# Nanobody mutations at the surface of a Wolfebacteria uroporphyrinogen III synthase domain

The nanobody covers a largely nonpolar surface where helices, strands and their connecting loops meet around a tryptophan. This surface belongs to a tetrapyrrole biosynthesis uroporphyrinogen III synthase domain-containing protein from Candidatus Wolfebacteria, and the sequence used may represent a single domain. All structures and effects on binding are computed, reflecting how a structure prediction model judges each interface, and none is measured.

Target sequence: MKKLLVVGRIIPQELLERLKGGGVQANVMRFPEQHDFQETLRTFEPDAAVFLWPSGQEETTLQTKLIDDHMKNIPTLVLSPALWQRYAQAEEMDIHIGAISEPRAILEWVHQVCPGHT

Starting nanobody (VHH) sequence: EVQLVESGGGLVQTGDSLRLSCAASGSNLKNELVAWFRQAPGKQRELVARVDDDDEKTYADFAKVRFTISRDTAKQTVYLQMSSLRPEDTAVYYCAVLKGINQYWGQGTQVTVSS

Here is the predicted structure of the unmutated complex.
Amino acid sequence: MKKLLVVGRIIPQELLERLKGGGVQANVMRFPEQHDFQETLRTFEPDAAVFLWPSGQEETTLQTKLIDDHMKNIPTLVLSPALWQRYAQAEEMDIHIGAISEPRAILEWVHQVCPGHT
Amino acid sequence: EVQLVESGGGLVQTGDSLRLSCAASGSNLKNELVAWFRQAPGKQRELVARVDDDDEKTYADFAKVRFTISRDTAKQTVYLQMSSLRPEDTAVYYCAVLKGINQYWGQGTQVTVSS
Repeated sequence: MKKLLVVGRIIPQELLERLKGGGVQANVMRFPEQHDFQETLRTFEPDAAVFLWPSGQEETTLQTKLIDDHMKNIPTLVLSPALWQRYAQAEEMDIHIGAISEPRAILEWVHQVCPGHT
Repeated sequence: EVQLVESGGGLVQTGDSLRLSCAASGSNLKNELVAWFRQAPGKQRELVARVDDDDEKTYADFAKVRFTISRDTAKQTVYLQMSSLRPEDTAVYYCAVLKGINQYWGQGTQVTVSS
């Protein structure tokens, strides 16, 4: 079963239902502090991560720090137009930028970056 | 599937104006984020201007006064009007589109501003 870390303040219920129905185990973190985030990475061992659109500057700063510090080796989808310029050329990281969080598209992305069952 | 083709670049003089065009195929620009980026030699690619899906525009500081981004959805074209060009505007200019969860880029058009 593929494991997805979902970071965001507001997580659509349809997204969670579609992930579950698509064979993806999701772990949701809304406002993780660095310690809690690091512990979840260690214990959950996600195959991929999705960062949903931040609510204001404080969450944008938090998400940027979490991504920059921890997401070098994990396929990561960032759904924030405000972060486009920062991650447009993140060649050292497996970061994908998107503008919308349609649940079907997110599930398709997970299957694309996590090919096959492992 | 989405293809972006920039045009309108060239060699111009300080103080000139220039309009760049980006023709899109395989994409409807109405509900997508579009942007112009530029990359000077030896530098990282940087945002010039962006138009959000609600037509809100964001400009880099260097572009706020001198450059205007616009979108013509009937022609599926994005424009960058550049005025009062300076040598430091010399770069390859790229059109980019965020469509859903995918990022698409053109191949770029060279703008060279001489003294």

Numbering runs sequentially along each chain and follows no antibody scheme. All mutations are in the binder, and each is made in, and compared with, the best design so far.

At the start, the binder's Ala35, Phe37, Arg50, Ala96, Leu98 and Gln103 surround target Trp84. In CDR3, Gly100 forms a backbone hydrogen bond with target Ala99, and Ile101 reaches a neighbouring hydrophobic patch. Framework residues cover target Gln85, Ala88 and Gln89.

## Round 1: R50M

R50M, in CDR2, gives a poorer predicted binder than the starting design. Arg50 hydrogen bonds to the backbone of target Pro81 and lies against target Trp84, whereas methionine only packs on Pro81. Elsewhere, binder Gln103 gains packing with Trp84 and binder Trp105 loses target Ala88. Methionine is long and flexible, but its side chain cannot donate a hydrogen bond, which probably accounts for part of the loss. Arg50 is retained.

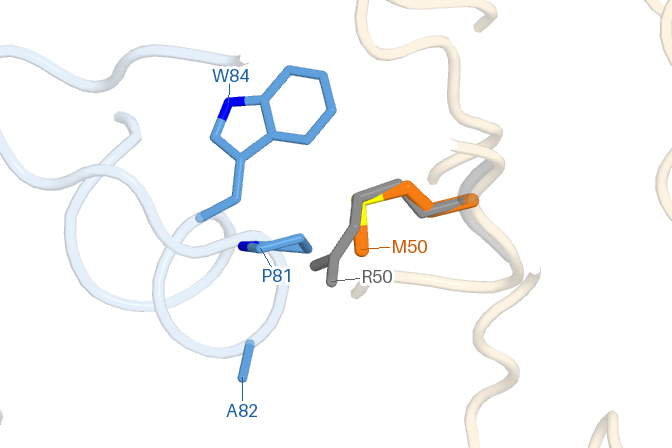
R50M near target Pro81, Ala82 and Trp84, with the old binder laid onto the new pose (old side chain gray, new side chain orange, target residues blue). Here and below, any dashes link polar atoms that lie close in one sampled model; the description keeps to bonds found in a majority of the models.

## Round 2: A35Y

With A35Y in CDR1, predicted affinity decreases sharply. The methyl group of Ala35 rests on target Trp84, and the tyrosine variant cannot be placed reliably on the target. A phenol ring probably needs far more room than is available beside the indole. Alanine stays.

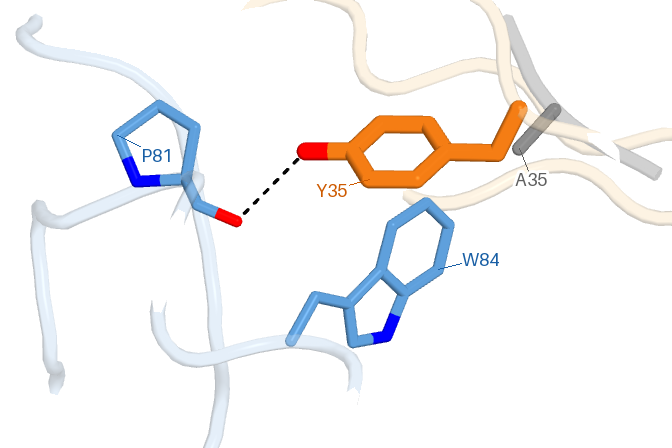
A35Y shown with target Pro81 and Trp84.

## Round 3: A96F

The CDR3 mutation A96F scores far below the starting design and is discarded. Ala96 also sits directly against target Trp84. The model finds no convincing complex with phenylalanine here, suggesting that the added ring takes up space the tryptophan needs.

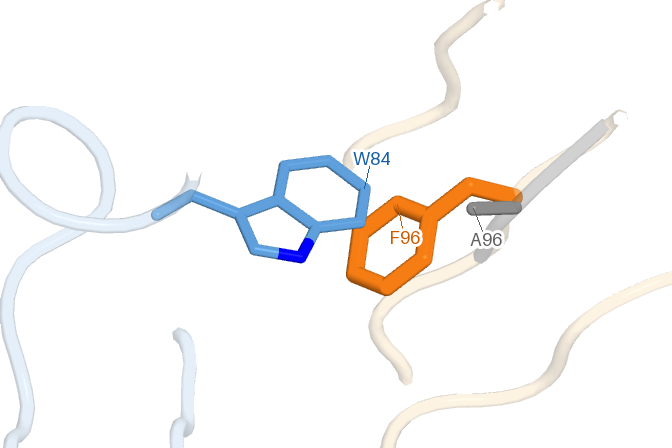
A96F beside target Trp84, with the variant laid onto the earlier design's pose.

## Round 4: L98S

L98S, also in CDR3, makes a much poorer predicted binder. Leu98 spans target Trp84, Ile97 and Ala99, linking the tryptophan's helix to the adjacent strand and loop. Serine is short and polar, so it is unlikely to cover the same nonpolar surface, and the variant's placement is uncertain. Leucine is kept.

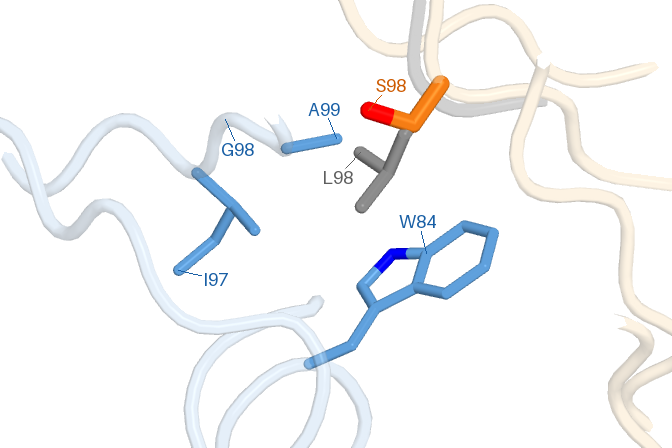
L98S near target Trp84, Ile97, Gly98 and Ala99, with the variant laid onto the earlier design's pose.

## Round 5: L98K

Predicted affinity falls steeply with L98K, and no dependable binding geometry emerges. Lysine has a long aliphatic stem, but lacks leucine's branch and ends in a charge. That combination plausibly suits the surface between target Trp84 and Ile97 poorly. The starting design remains the best design so far.

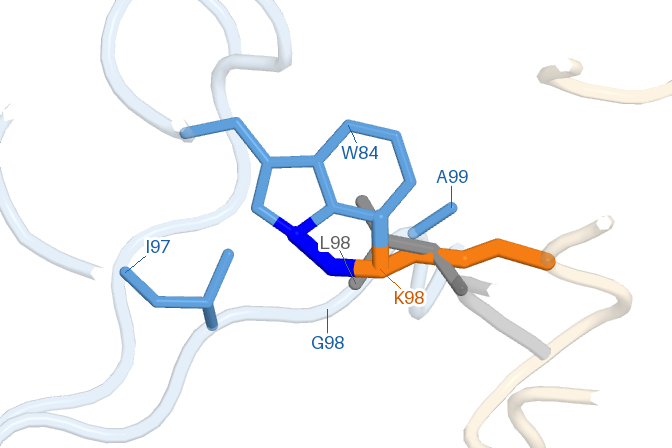
L98K shown with target Trp84, Ile97, Gly98 and Ala99.

## Round 6: L98G

L98G scores far below the starting design and is set aside. Glycine removes the side chain that touches target Trp84, Ile97 and Ala99, and it allows the backbone more freedom. Either effect could explain why the model cannot settle on a complex.

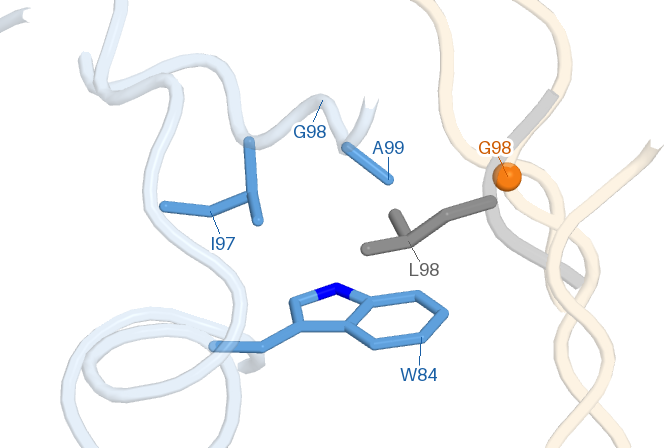
L98G and the nearby target residues Trp84, Ile97, Gly98 and Ala99.

## Round 7: A96L

The A96L variant is a far poorer predicted binder, with no trustworthy placement on the target. Leucine is smaller and more flexible than phenylalanine, yet it too fails to replace alanine against target Trp84. Together, the two results suggest that space here is too tight for a large hydrophobic group. Ala96 is retained.

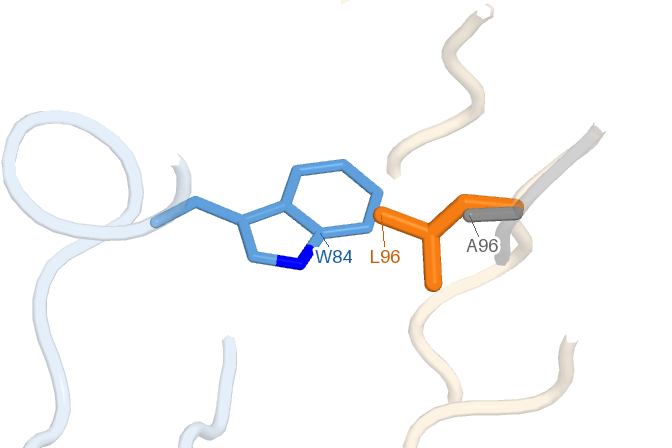
A96L beside target Trp84, with the variant laid onto the earlier design's pose.

## Round 8: I101V

Predicted affinity increases with I101V in CDR3. Ile101 packs on target Leu77, Ala105 and Trp109, while valine keeps Leu77 and Ala105 and touches Ile106 in place of Trp109. Nearby, binder Leu98 gains target Gly98 and binder Gln103 gains target Ile97, although binder Leu33 loses target Ala99.

Valine preserves the branched, hydrophobic character of isoleucine with one carbon fewer. The smaller group may let CDR3 sit more comfortably along the target strand. I101V is carried forward, and this variant becomes the best design so far.

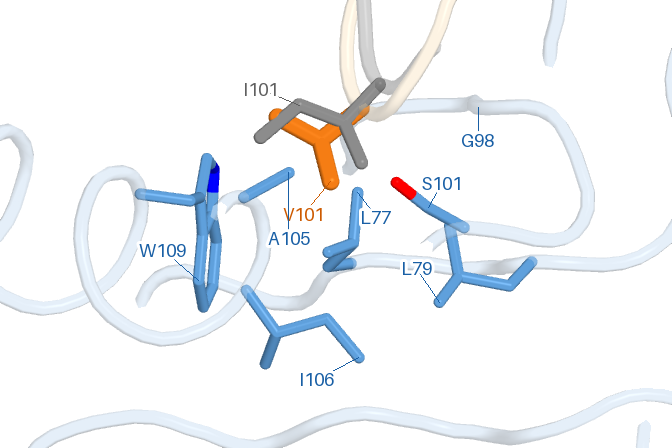
I101V among target Leu77, Leu79, Gly98, Ser101, Ala105, Ile106 and Trp109.

## Round 9: N102H

Adding N102H in CDR3 gives a design that scores below the I101V variant. Asn102 only grazes target Ile97 and Gly98, and histidine makes similarly marginal contact with Ile97 and Gln112. The ring finds no substantial new partner, but these faint contacts do not explain the decrease. Asparagine stays.

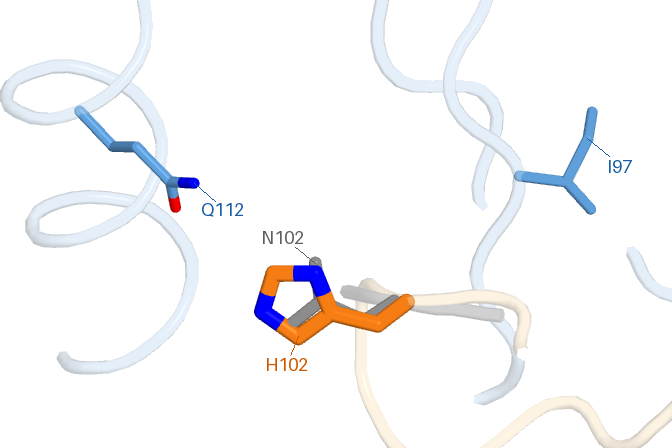
N102H shown with target Ile97 and Gln112.

## Round 10: L98I

L98I yields a poorer predicted binder and is not adopted. In the best design so far, Leu98 packs on target Trp84, Ile97 and Gly98. Isoleucine keeps these partners and adds Ala99, while binder Leu33 and Gln103 gain packing on Trp84. However, Gln103 loses both its contact with target Ile97 and a hydrogen bond to the backbone of target Ala88. Moving the side-chain branch closer to the backbone may shift CDR3 enough to outweigh the added packing.

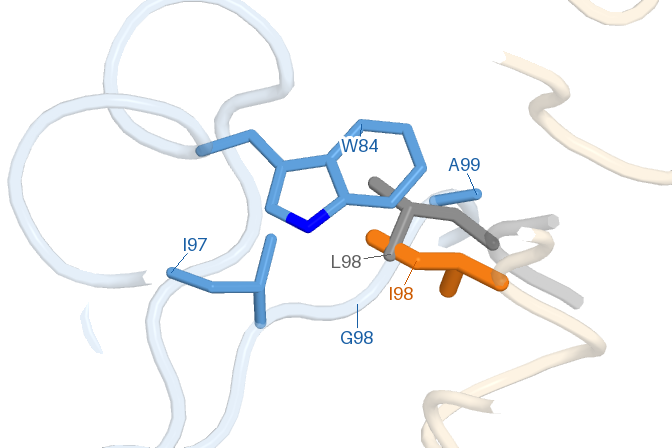
L98I near target Trp84, Ile97, Gly98 and Ala99.

## Round 11: V97P

With V97P in CDR3, predicted affinity decreases greatly and the modelled complex becomes unreliable. Binder Val97 has little contact with target Trp84, but it lies between Ala96 and Leu98, which both pack on that ring. Proline removes a backbone hydrogen-bond donor and restricts the chain, so it may misalign these neighbours. Valine is kept.

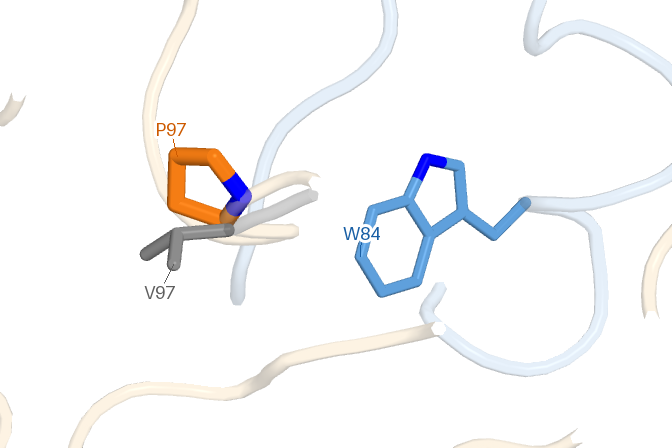
V97P beside target Trp84, with the variant laid onto the earlier design's pose.

## Round 12: V97L

V97L scores below the best design so far and is dropped. Leucine, like valine, only brushes target Trp84, and binder Leu33 regains target Ala99. The contacts offer no clear cause for the decrease. Both substitutions at this position would fit a role for valine in supporting the shape of CDR3.

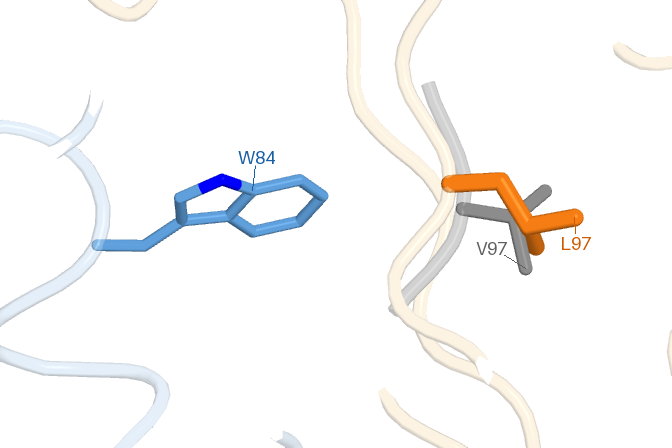
V97L shown with target Trp84.

## Round 13: L98F

The L98F variant is a much poorer predicted binder. Phenylalanine preserves hydrophobicity, but replaces the branched group that meets target Trp84, Ile97 and Gly98 with a broad, rigid ring. No credible complex results, which suggests that shape matters here as well as nonpolar character. Leu98 remains.

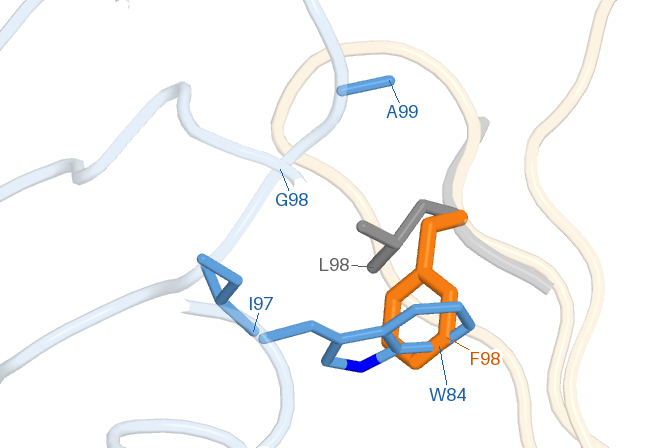
L98F near target Trp84, Ile97, Gly98 and Ala99, with the variant laid onto the earlier design's pose.

## Round 14: R50V

R50V causes a large decrease in predicted affinity, and the binder's position is left uncertain. Valine cannot reproduce arginine's hydrogen bond to the backbone of target Pro81, and probably lacks the reach to pack there as methionine does. The two substitutions suggest that both length and a polar tip contribute. Arginine stays.

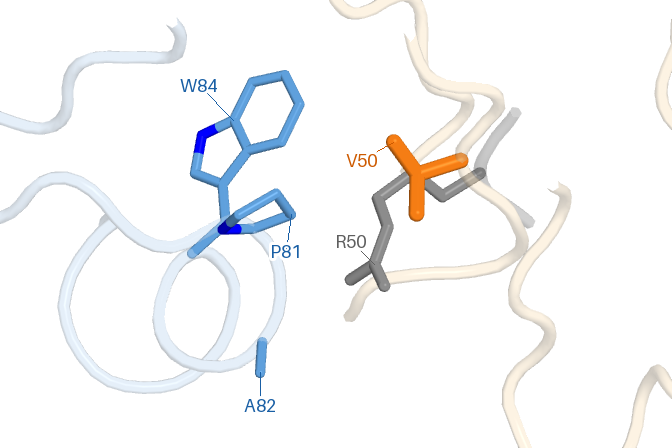
R50V shown with target Pro81, Ala82 and Trp84.

## Round 15: L98G

L98G, now combined with Val101, scores far below the best design so far. As in round 6, the model offers no reliable arrangement of the two proteins. Valine at binder position 101 evidently does not compensate for removing the leucine that covers target Trp84, Ile97 and Gly98. The mutation is discarded again.

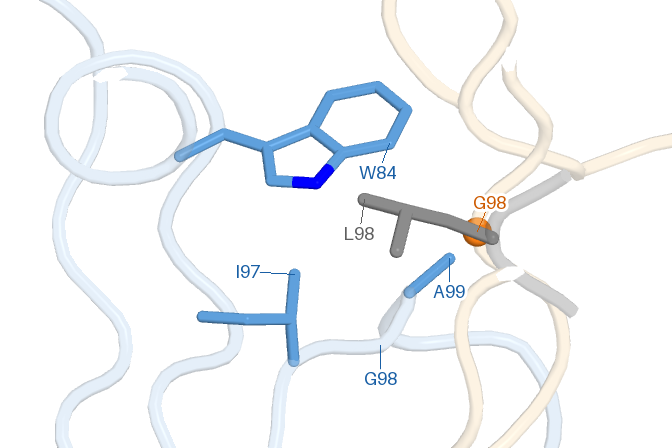
L98G with target Trp84, Ile97, Gly98 and Ala99.

## Round 16: V34M

Predicted affinity is essentially unchanged by V34M in CDR1. Valine and methionine each make only glancing contact with target Trp84. This side chain usually points into the nanobody core, which may explain why the interface is indifferent to the exchange. Val34 is retained.

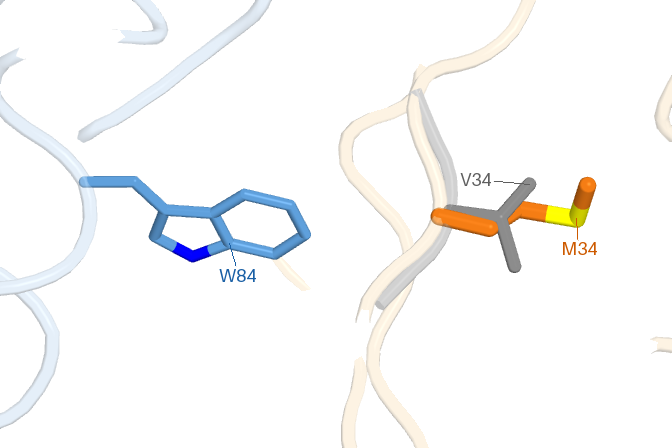
V34M shown with target Trp84.

## Round 17: A35T

A35T makes a far poorer predicted binder, for which no dependable complex is found. Threonine is much smaller than the tyrosine tried earlier, but still adds a branch and a hydroxyl where alanine meets target Trp84. The fit appears too close for even this modest enlargement, although polarity may also count against both replacements. Alanine is kept.

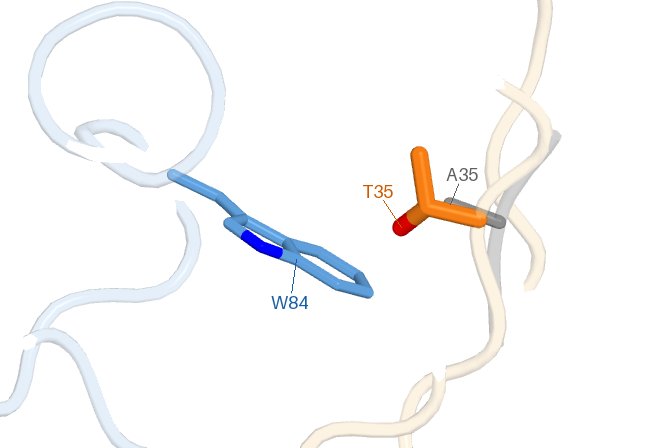
A35T beside target Trp84, with the variant laid onto the earlier design's pose.

## Round 18: L98V

The L98V variant scores far below the best design so far and is not kept. Valine touches target Trp84, Ile97 and Gly98, as leucine does, and adds Ala99. Binder Leu33 gains Trp84 and Ala99, and binder Gln103 gains packing on Trp84.

As with isoleucine, however, Gln103 loses target Ile97 and its hydrogen bond to the backbone of target Ala88. Binder Val101 also loses target Ala105. A shorter side chain that branches next to the backbone may pull CDR3 out of its favourable arrangement.

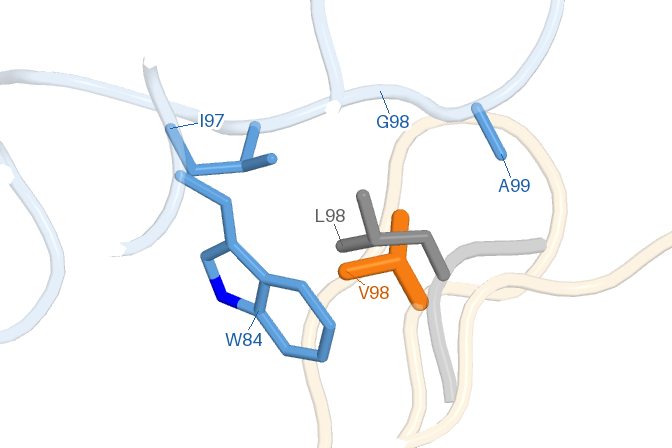
L98V near target Trp84, Ile97, Gly98 and Ala99.

## Round 19: L33V

L33V, in CDR1, gives a better predicted binder. Leu33 packs on target Pro81, whereas valine touches both Pro81 and Trp84. Binder Leu98 also gains Pro81, and the backbone of binder Leu47 forms a hydrogen bond to target Gln85. In exchange, binder Phe37 loses target Ala88, and binder Arg45 loses its backbone hydrogen bond to target Gln89. The compact valine may let the binder settle more closely around the proline and tryptophan. L33V is carried forward.

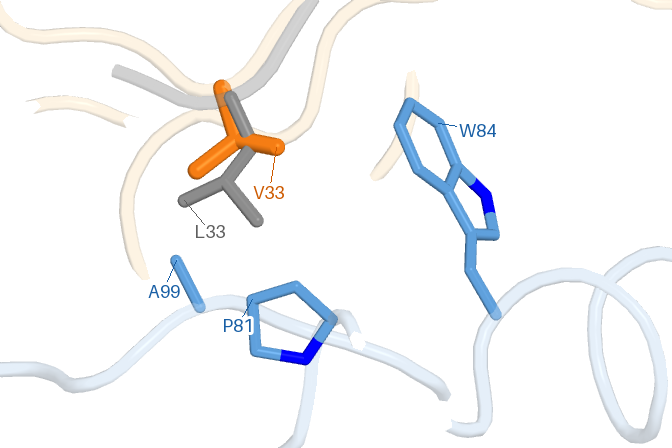
L33V shown with target Pro81, Trp84 and Ala99.

## Final design: L33V and I101V

The best design overall combines L33V and I101V. It scores far above the starting nanobody, and its interface is predicted with confidence.

Final sequence: EVQLVESGGGLVQTGDSLRLSCAASGSNLKNEVVAWFRQAPGKQRELVARVDDDDEKTYADFAKVRFTISRDTAKQTVYLQMSSLRPEDTAVYYCAVLKGVNQYWGQGTQVTVSS

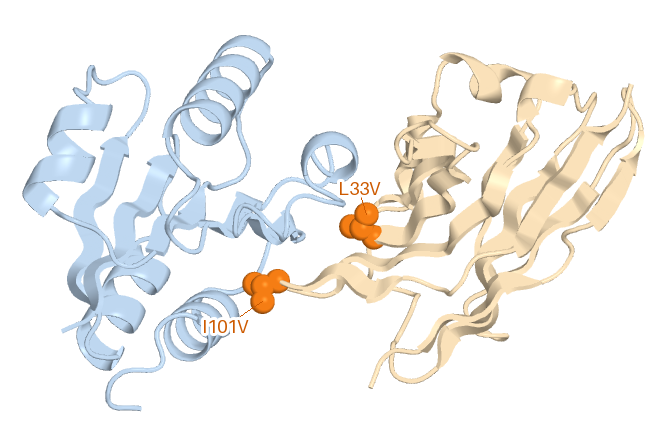
The whole final complex, with the target in pale blue, the binder in pale orange and the side chains that differ from the start as orange spheres.

## What the predictions favour against this target

The predictions favour a close-fitting pocket around target Trp84. Binder positions 35 and 96 do best as alanine, with every larger replacement tried scoring far lower. Position 98 favours leucine, which in the final model spans target Pro81, Trp84, Ile97, Gly98 and Ala99. Smaller, polar, charged, aromatic and differently branched alternatives all lower predicted affinity.

Compact hydrophobic groups suit the flanking sites. Binder Val33 covers target Pro81 and Trp84, while binder Val101 meets target Leu77, Ala105 and Trp109 in the final model. Position 50 favours arginine, which has the length and the donor group to hydrogen bond with the backbone of target Pro81.

Other contacts are present in the final model but untested by mutation. Binder Gly100 hydrogen bonds through its backbone to target Ala99 and Ser101, and binder Gln103 hydrogen bonds to Trp84 and the backbone of Ala88. Framework residues Phe37, Arg45, Leu47 and Trp105 cover the target surface from Trp84 to Gln89.

The predictions argue against adding bulk beside the tryptophan, replacing binder Arg50 with a nonpolar residue, or disturbing CDR3 with changes at binder Val97 or Asn102, especially proline at position 97. Extra packing alone is a poor guide, since the isoleucine and valine variants at position 98 both gain contacts yet are poorer predicted binders.